# Designing an antibody against 5-formyltetrahydrofolate cyclo-ligase

Target, 5-formyltetrahydrofolate cyclo-ligase from Bacteroidota: MTKKELRKQYKEKRNSLSESEYQQRCERIVERVIENFDFSTIHYLHLFLPIRIQKEIDTFPLIEQLQLKYPQLRLVVPRVVPNSFEMGHYLYDVATITLSEWGIPEPMPDSSQKVSPQKIDTVLLPLLVFDEKGNRVGYGKGFYDRFLTECRPEVQKIGLCLEEAVPLIEEVGEWDIPLDFCVSPQRCYEFGVKN

Starting antibody Fv, with VH and VL each numbered sequentially: VH: QVQLVQSGAEVKKPGASVKVSCKAFGYTSTNSAFHWVRQAPGQGLEWVGWIEFYYNYTRYAQKFQGRVTMTRDTSISTAYMELSRLRSDDTAVYYCARMEYLDVWALDSWGQGTMVTVSS VL: DIQMTQSPSSVSASVGDRVTIACQASQYIDDDLNWYQQRPGKAPQLLIYAADDLESGVPSRFSGSGSGTDFTLTINSLQPEDFATYYCQQAQKLPVTFGGGTKLEIK

Modelled complex:
Amino acid sequence: MTKKELRKQYKEKRNSLSESEYQQRCERIVERVIENFDFSTIHYLHLFLPIRIQKEIDTFPLIEQLQLKYPQLRLVVPRVVPNSFEMGHYLYDVATITLSEWGIPEPMPDSSQKVSPQKIDTVLLPLLVFDEKGNRVGYGKGFYDRFLTECRPEVQKIGLCLEEAVPLIEEVGEWDIPLDFCVSPQRCYEFGVKN
Amino acid sequence: QVQLVQSGAEVKKPGASVKVSCKAFGYTSTNSAFHWVRQAPGQGLEWVGWIEFYYNYTRYAQKFQGRVTMTRDTSISTAYMELSRLRSDDTAVYYCARMEYLDVWALDSWGQGTMVTVSS
Amino acid sequence: DIQMTQSPSSVSASVGDRVTIACQASQYIDDDLNWYQQRPGKAPQLLIYAADDLESGVPSRFSGSGSGTDFTLTINSLQPEDFATYYCQQAQKLPVTFGGGTKLEIK
């Protein structure tokens, strides 16, 4: 299947989730992230805030647990730059989270809280579908592929997905950056040997 | 498939208020958003505003700001639109439409419409 | 606000004809363009989203194309039930805006 066909299929699949199944999968993913990764040796962790209309994984409980377990860890969240495919990245502060015109949670663009992508040690990525080799399909706008090119090459890339892996995504673009790990409701996947 | 059922037609005098309901059937989700779109007789479609259910976040078209209020009750999967200080040019069919498709903000399900007639 | 201009405002065609409807945005909207069909006395129905993706249950005789500012809805082999008004809608930013509509009359 092409990426476009997978995108359509998995958006329909996500849209059909009941509220209780969506919540249960989010909770299992949060639990697995906390259980399978040790963030005590990194300084900056980047993660997304949930776009609820898109049934993205609810990361607010994850943020709360990360702050409790790793009080020295600096959490970084994105804001989409209006009318562009770029993101700004800001230190997380619950007091400064607001909603965009489309109801998307985002940090206020306070330049004193802005974080260079070069400082980020680990990124938690949203995605629709991934395969057993760590290839992924997002929403088709390329925000994270662009963002990851701005990060250090060694940045750890952890996908969060409401669905389990597919065997293979047949179409892989030259600019597509694969995952190092992906956390689903049932498993934590680890991909490939680094070259 | 989601089905949207709206409340019945209303006849109002100028200066009154109207509240239209839109109940969703088929499945329920707090991850939904509902738009209100009106159509005056013989005219095109005009966006009134929207409500995002989880955050209870609303935005209204500028011409309705201060006269429209959109609310919801997630326990019964129902959206509401209240329009106050009605004028004769508010006479229209008012549709609710659900936005759930993730690729773009598409209105993938529409209610049957509620005719609101404002006359003296 | 993003203005959406549809042309033609109306068209008459026969069953079996190919009909093309144009929609132009006042600024770049990528592929964030949706098409709706409204039959007389009925609510609008989503036909096409993201410029060229058919909604579930929509006949394959409908197709969409375009990106940026210029978009096209095409109906191949027109059927009697296609008598309706068609609207485009941009999905890039608020406020949501619709084209003025194209009324398709079948002879």

All structures and binding effects described here are predicted by computation, and none has been measured.

## Design 1

Q: What happens when the starting sequence takes the swaps VH A33V and VH R59Q?

A: The pair is predicted to impair binding severely. In the parent sequence, VH A33 rests against target I53, while VH R59 only grazes target E101. The variant yields no reliable model of the complex. Branched valine may crowd I53, but neither swap is tested alone, and both are dropped.

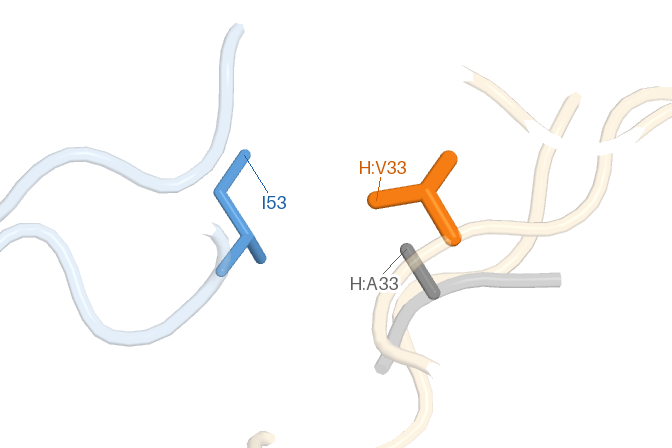
VH A33V beside target I53, with the old side chain in gray, the new one in orange and the target in blue. Only one of the repeated predictions is pictured each time, with dashes for its possible hydrogen bonds; only those that persist from model to model count as bonds in the text.

## Design 2

Q: How do two phenylalanines, VH A33F and VL K93F, fare?

A: They are predicted to impair binding greatly and are discarded. VL K93 originally skims target N83, E101 and W102, and the new contacts cannot be placed with confidence. Both larger residues tried at VH 33 accompany losses, which suggests limited room beside target I53.

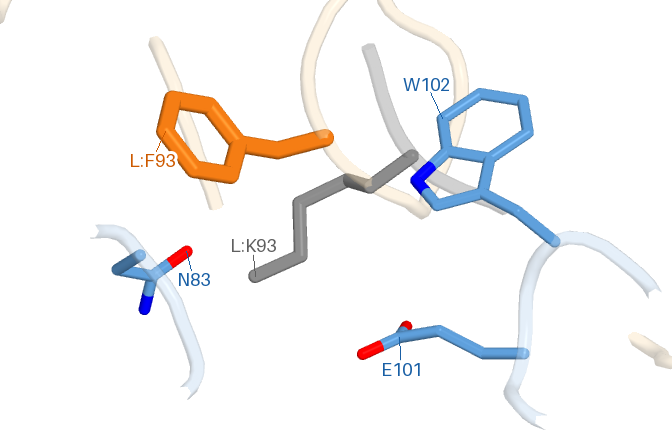
VL K93F with target N83, E101 and W102.

## Design 3

Q: What follows from combining VH Y55V with VL D30Y?

A: Predicted binding is sharply impaired, so the parent sequence stays. VH Y55 in CDR-H2 hydrogen-bonds to the backbone of target P50 and lies against R52, L99 and P105. VL D30 forms a salt bridge with target K141. No dependable pose emerges for the variant, but valine lacks tyrosine's reach and hydroxyl, and tyrosine lacks aspartate's charge.

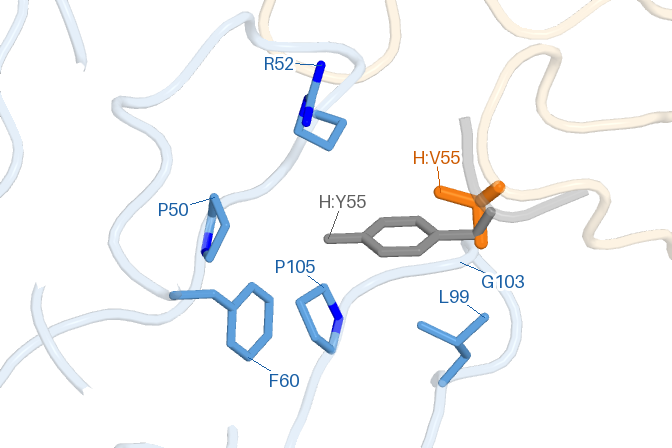
VH Y55V laid onto the earlier design's pose, near target P50, R52, L99 and P105.

## Design 4

Q: Do VH Y101F and VL L94F help or hurt?

A: Together they are predicted to impair binding, and neither is kept. VH F101 retains the tyrosine's contact with target K11 and adds R14, N15, I53 and Q54. VL F94 still meets target E101 and W102 but loses its backbone hydrogen bond to E101. That loss may matter, although VH R59 gains a bond to the same residue. Touching more residues does not guarantee a better design.

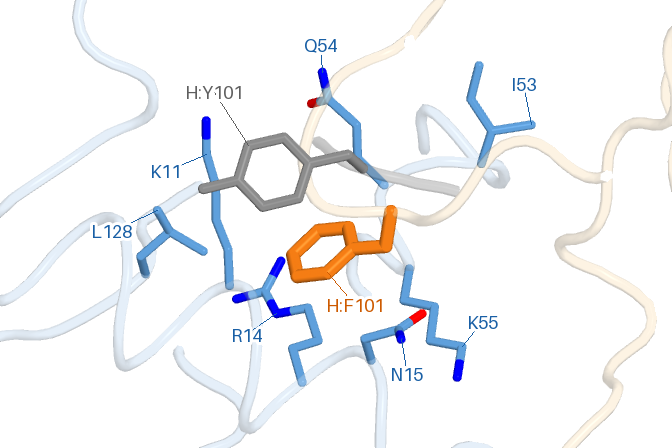
VH Y101F among target K11, R14, N15, I53 and Q54.

## Design 5

Q: What do VH T28S and VH N31Y, both in CDR-H1, do?

A: They are predicted to improve binding greatly, and this design becomes the parent sequence. VH S28 hydrogen-bonds to target E19, which threonine hardly reaches. VH Y31 gives up asparagine's hydrogen bond to target R52 but keeps contact with R52 and K55 and extends to E19 and Y22. Nearby, VH Y55 moves its hydrogen bond from target P50 to R52.

A broad aromatic ring plausibly suits this patch, where it can lie against another ring and the long stems of charged side chains. The credit still belongs to the pair.

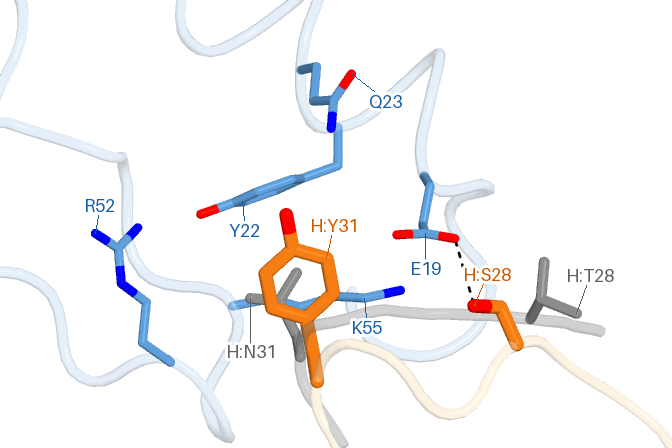
VH N31Y and VH T28S with target E19, Y22, R52 and K55.

## Design 6

Q: How does the new parent sequence respond to VH L102D and VL D52T?

A: Binding is predicted to be impaired, and the pair is set aside. VH D102 turns a faint contact with target K11 into a salt bridge, but neighboring VH D103 loses its own bridge to K11. VL T52 gives up the bridge to target K4. The new charge pair seems merely to replace an existing one, leaving the loss at K4 uncompensated.

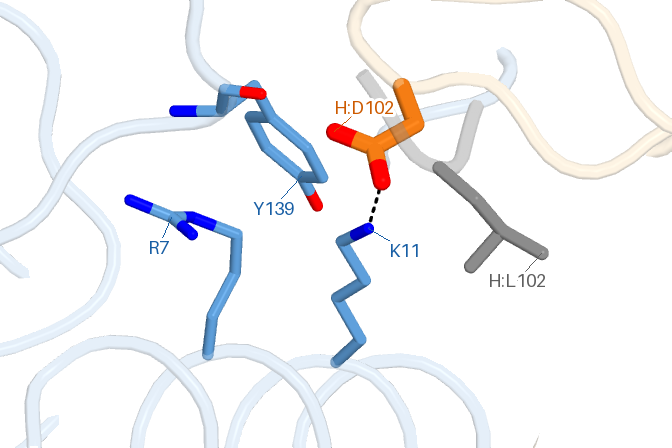
VH L102D near target R7, K11 and Y139, with the old binder laid onto the new pose.

## Design 7

Q: What about two glutamates, VH V104E and VL K93E?

A: This design is predicted to impair binding heavily and goes no further. In the parent sequence, VH V104 brushes target K141, and VL K93 brushes target E101 and W102. The variant has no trustworthy pose. Repulsion from E101 is conceivable, but such light contacts do not explain the result.

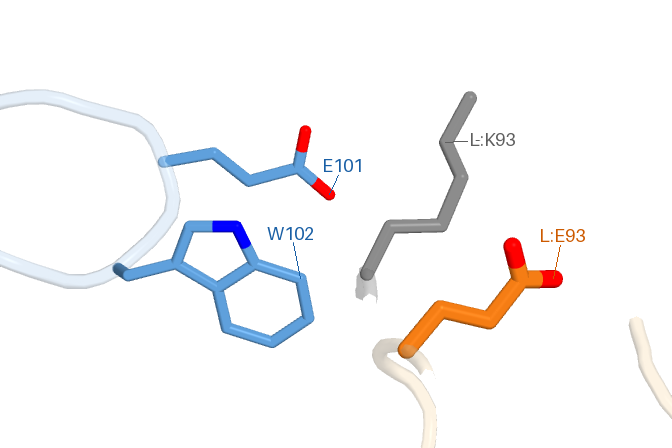
VL K93E beside target E101 and W102.

## Design 8

Q: Where do the adjacent CDR-L3 swaps VL Q92Y and VL K93R lead?

A: They strongly impair predicted binding, leaving the parent sequence in place. The backbone of VL Q92 hydrogen-bonds to target W102, whereas tyrosine only skirts W102 and N83. VL R93 gains a hydrogen bond to target N83, but VH M99 loses contact with W102. A looser fit around this tryptophan may outweigh the new bond.

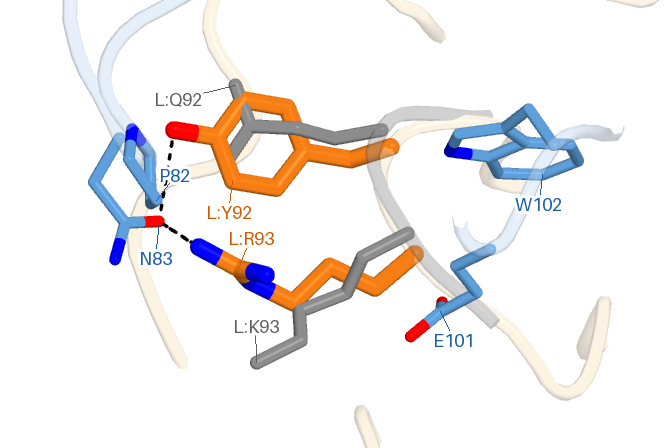
VL Q92Y and VL K93R with target P82, N83, E101 and W102.

## Design 9

Q: And if VL K93R is paired with VH A33G?

A: The prediction is greatly impaired binding, so both swaps are dropped. VL R93 now forms a salt bridge with target E101. Without alanine's methyl group, however, VH G33 scarcely meets target I53, and VH D103 loses its bridge to target K11. Alongside designs 1 and 2, this suggests that alanine fits the space, though each test includes a second swap.

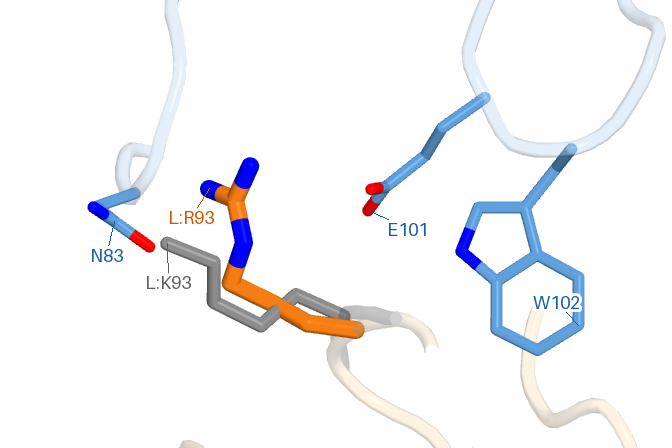
VL K93R near target N83, E101 and W102.

## Design 10

Q: What comes of the reversion VH Y31N together with VL Q92D?

A: The combination is predicted to impair binding sharply and is not retained. VL D92 preserves the backbone bond to target W102. VH N31 hydrogen-bonds to target E19 and R52 but no longer reaches Y22, while VH S28 and VH Y55 lose their bonds to E19 and R52, respectively. The changes cluster around VH 31, although the added VL charge could also contribute.

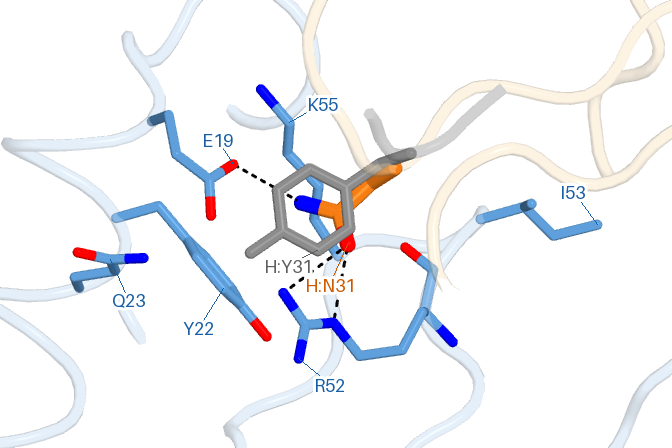
VH Y31N facing target E19, Y22, R52 and K55.

## Design 11

Q: How do VH T30K and VH L102D work together?

A: They are predicted to improve binding, and both enter the parent sequence. VH K30 replaces threonine's hydrogen bond to target E19 with a salt bridge, and VH Y31 takes over from VH S28 in hydrogen-bonding to E19. VH D102 bridges to target R7, where leucine only grazes K11.

The same aspartate appears in design 6, with a different companion swap and a different target partner. Its value may depend on that context, or the lysine may supply most of this gain.

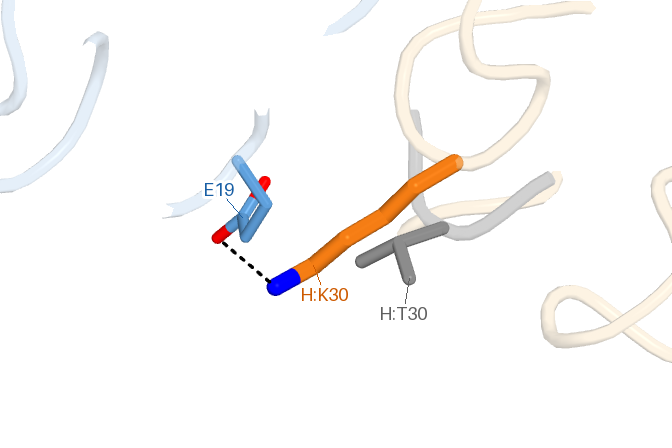
VH T30K beside target E19.

## Design 12

Q: What is the effect of VH M99F with VL Q92N?

A: Predicted binding is impaired, and the parent sequence stands. VH M99 in CDR-H3 sits against target W102, whereas phenylalanine meets target I53 instead. VL Q92 hydrogen-bonds to target N83 in the current parent sequence, and asparagine, one carbon shorter, makes only glancing contact. Either lost interaction could account for the decline.

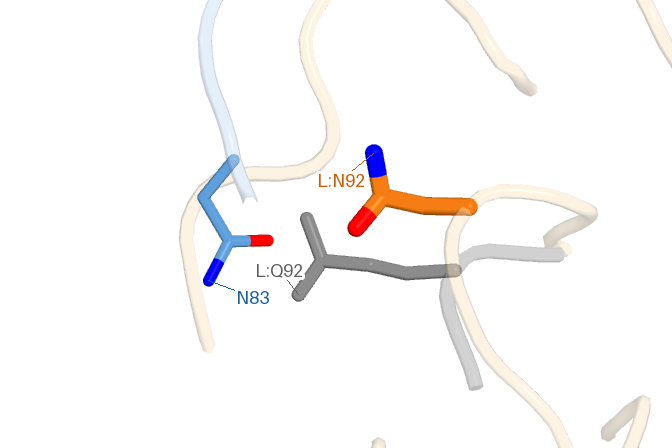
VL Q92N next to target N83.

## Design 13

Q: How does a design with VH E52D and VH W105K compare?

A: It is predicted to impair binding severely and is discarded. VH E52 and VH W105 both lean on target I53, and neither replacement does. The shorter aspartate just brushes target G103, while lysine keeps contact with target W102. A thin, charged chain is probably a poor substitute for a wide ring spanning I53 and W102.

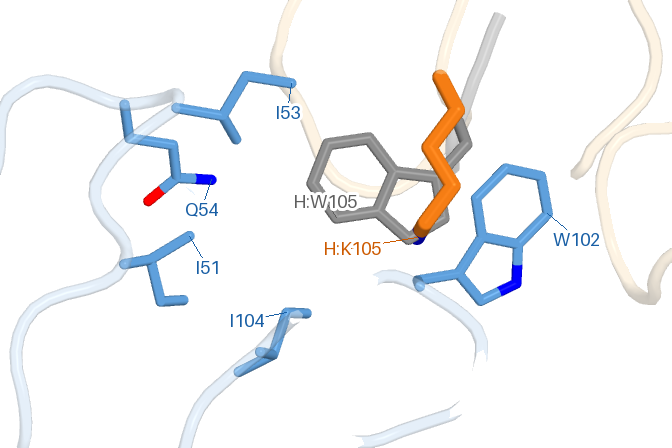
VH W105K among target I51, I53, Q54, W102 and I104.

## Design 14

Q: What if VH Y31N and VH D102L restore two starting residues?

A: The swaps are predicted to impair binding greatly, so neither carries forward. VH N31 again loses target Y22. VH L102 trades the salt bridge with target R7 for contacts with I51, I53, Q54 and I104, and VH K30 loses its bridge to target E19. As in design 10, the result supports tyrosine at VH 31 without isolating it.

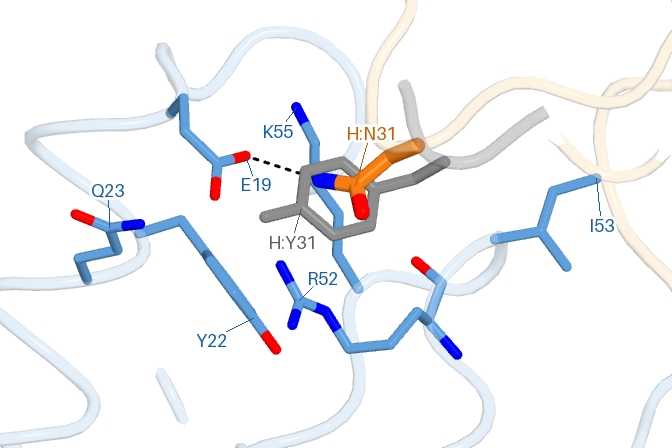
VH Y31N with target E19, Y22, R52 and K55.

## Design 15

Q: What results from VH Y31F plus VL D31Y?

A: Binding is predicted to be heavily impaired, and the parent sequence is unchanged. Phenylalanine lacks the hydroxyl that VH Y31 can offer target E19, and tyrosine cannot reproduce the salt bridge from VL D31 to target K141. With no credible pose for the variant, both explanations remain inferences.

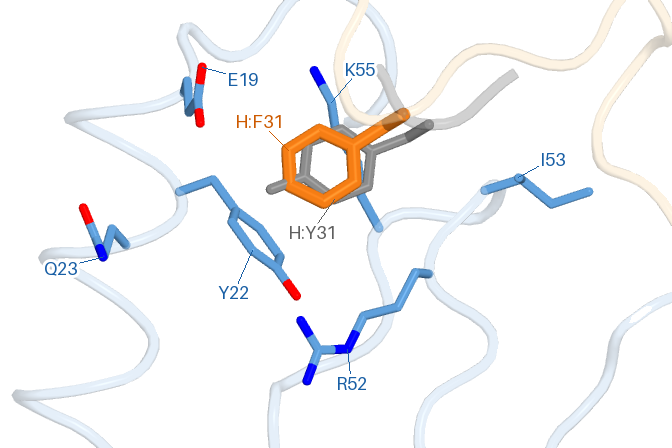
VH Y31F near target E19, Y22, R52 and K55.

## Design 16

Q: Which way do VH W50V and VH R98Q move the prediction?

A: They are predicted to impair binding strongly and are dropped. VH W50 presses against target W102, a contact that a small valine would struggle to keep. VH R98 has no consistent target contact, though it might help shape CDR-H3. The variant's pose is too uncertain to separate these possibilities.

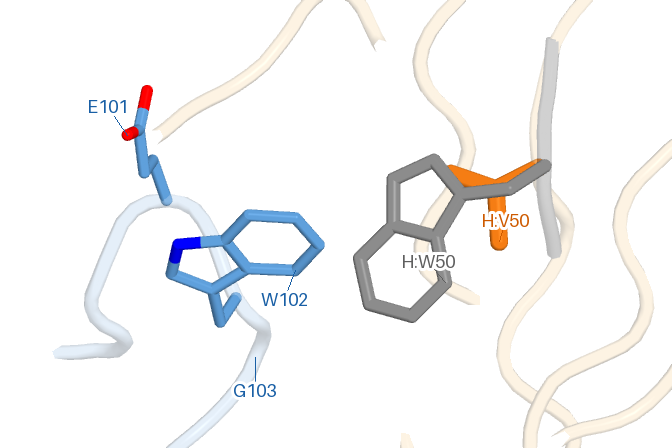
VH W50V laid onto the earlier design's pose, beside target E101, W102 and G103.

## What this target wants from a binder

The best overall is design 11, which carries VH T28S, T30K, N31Y and L102D. It has a confidently modelled interface and is predicted to improve binding greatly over the start.

Final sequence: VH: QVQLVQSGAEVKKPGASVKVSCKAFGYSSKYSAFHWVRQAPGQGLEWVGWIEFYYNYTRYAQKFQGRVTMTRDTSISTAYMELSRLRSDDTAVYYCARMEYDDVWALDSWGQGTMVTVSS VL: DIQMTQSPSSVSASVGDRVTIACQASQYIDDDLNWYQQRPGKAPQLLIYAADDLESGVPSRFSGSGSGTDFTLTINSLQPEDFATYYCQQAQKLPVTFGGGTKLEIK

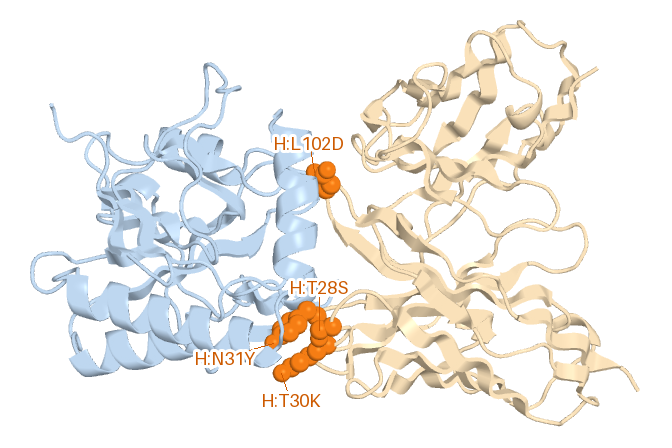
The whole final complex, with the target in pale blue, the binder in pale orange and side chains that differ from the start as orange spheres.

Because every design changes two residues, preferences at single positions are inferred. The predictions favor close nonpolar contact around target I53 and W102, supplied by small VH A33, flexible VH M99, the rings of VH W50 and W105, and VL L94, with VH E52 long enough to reach I53. They also favor tyrosines around target R52, notably VH Y55 and VH Y31, the latter extending to target Y22 and E19.

Around this core, the predictions favor complementary charges: VH K30 for target E19, VH D102 for target R7, and VL D31 and D32 for target K141. Glutamine at VL 92 has the reach to hydrogen-bond to target N83.

They argue against resizing VH A33, replacing the interface aromatics with smaller side chains, or removing VL aspartates that face target lysines. No design with a swap at VL K93 comes out ahead, and a new contact is best judged alongside the contacts it displaces.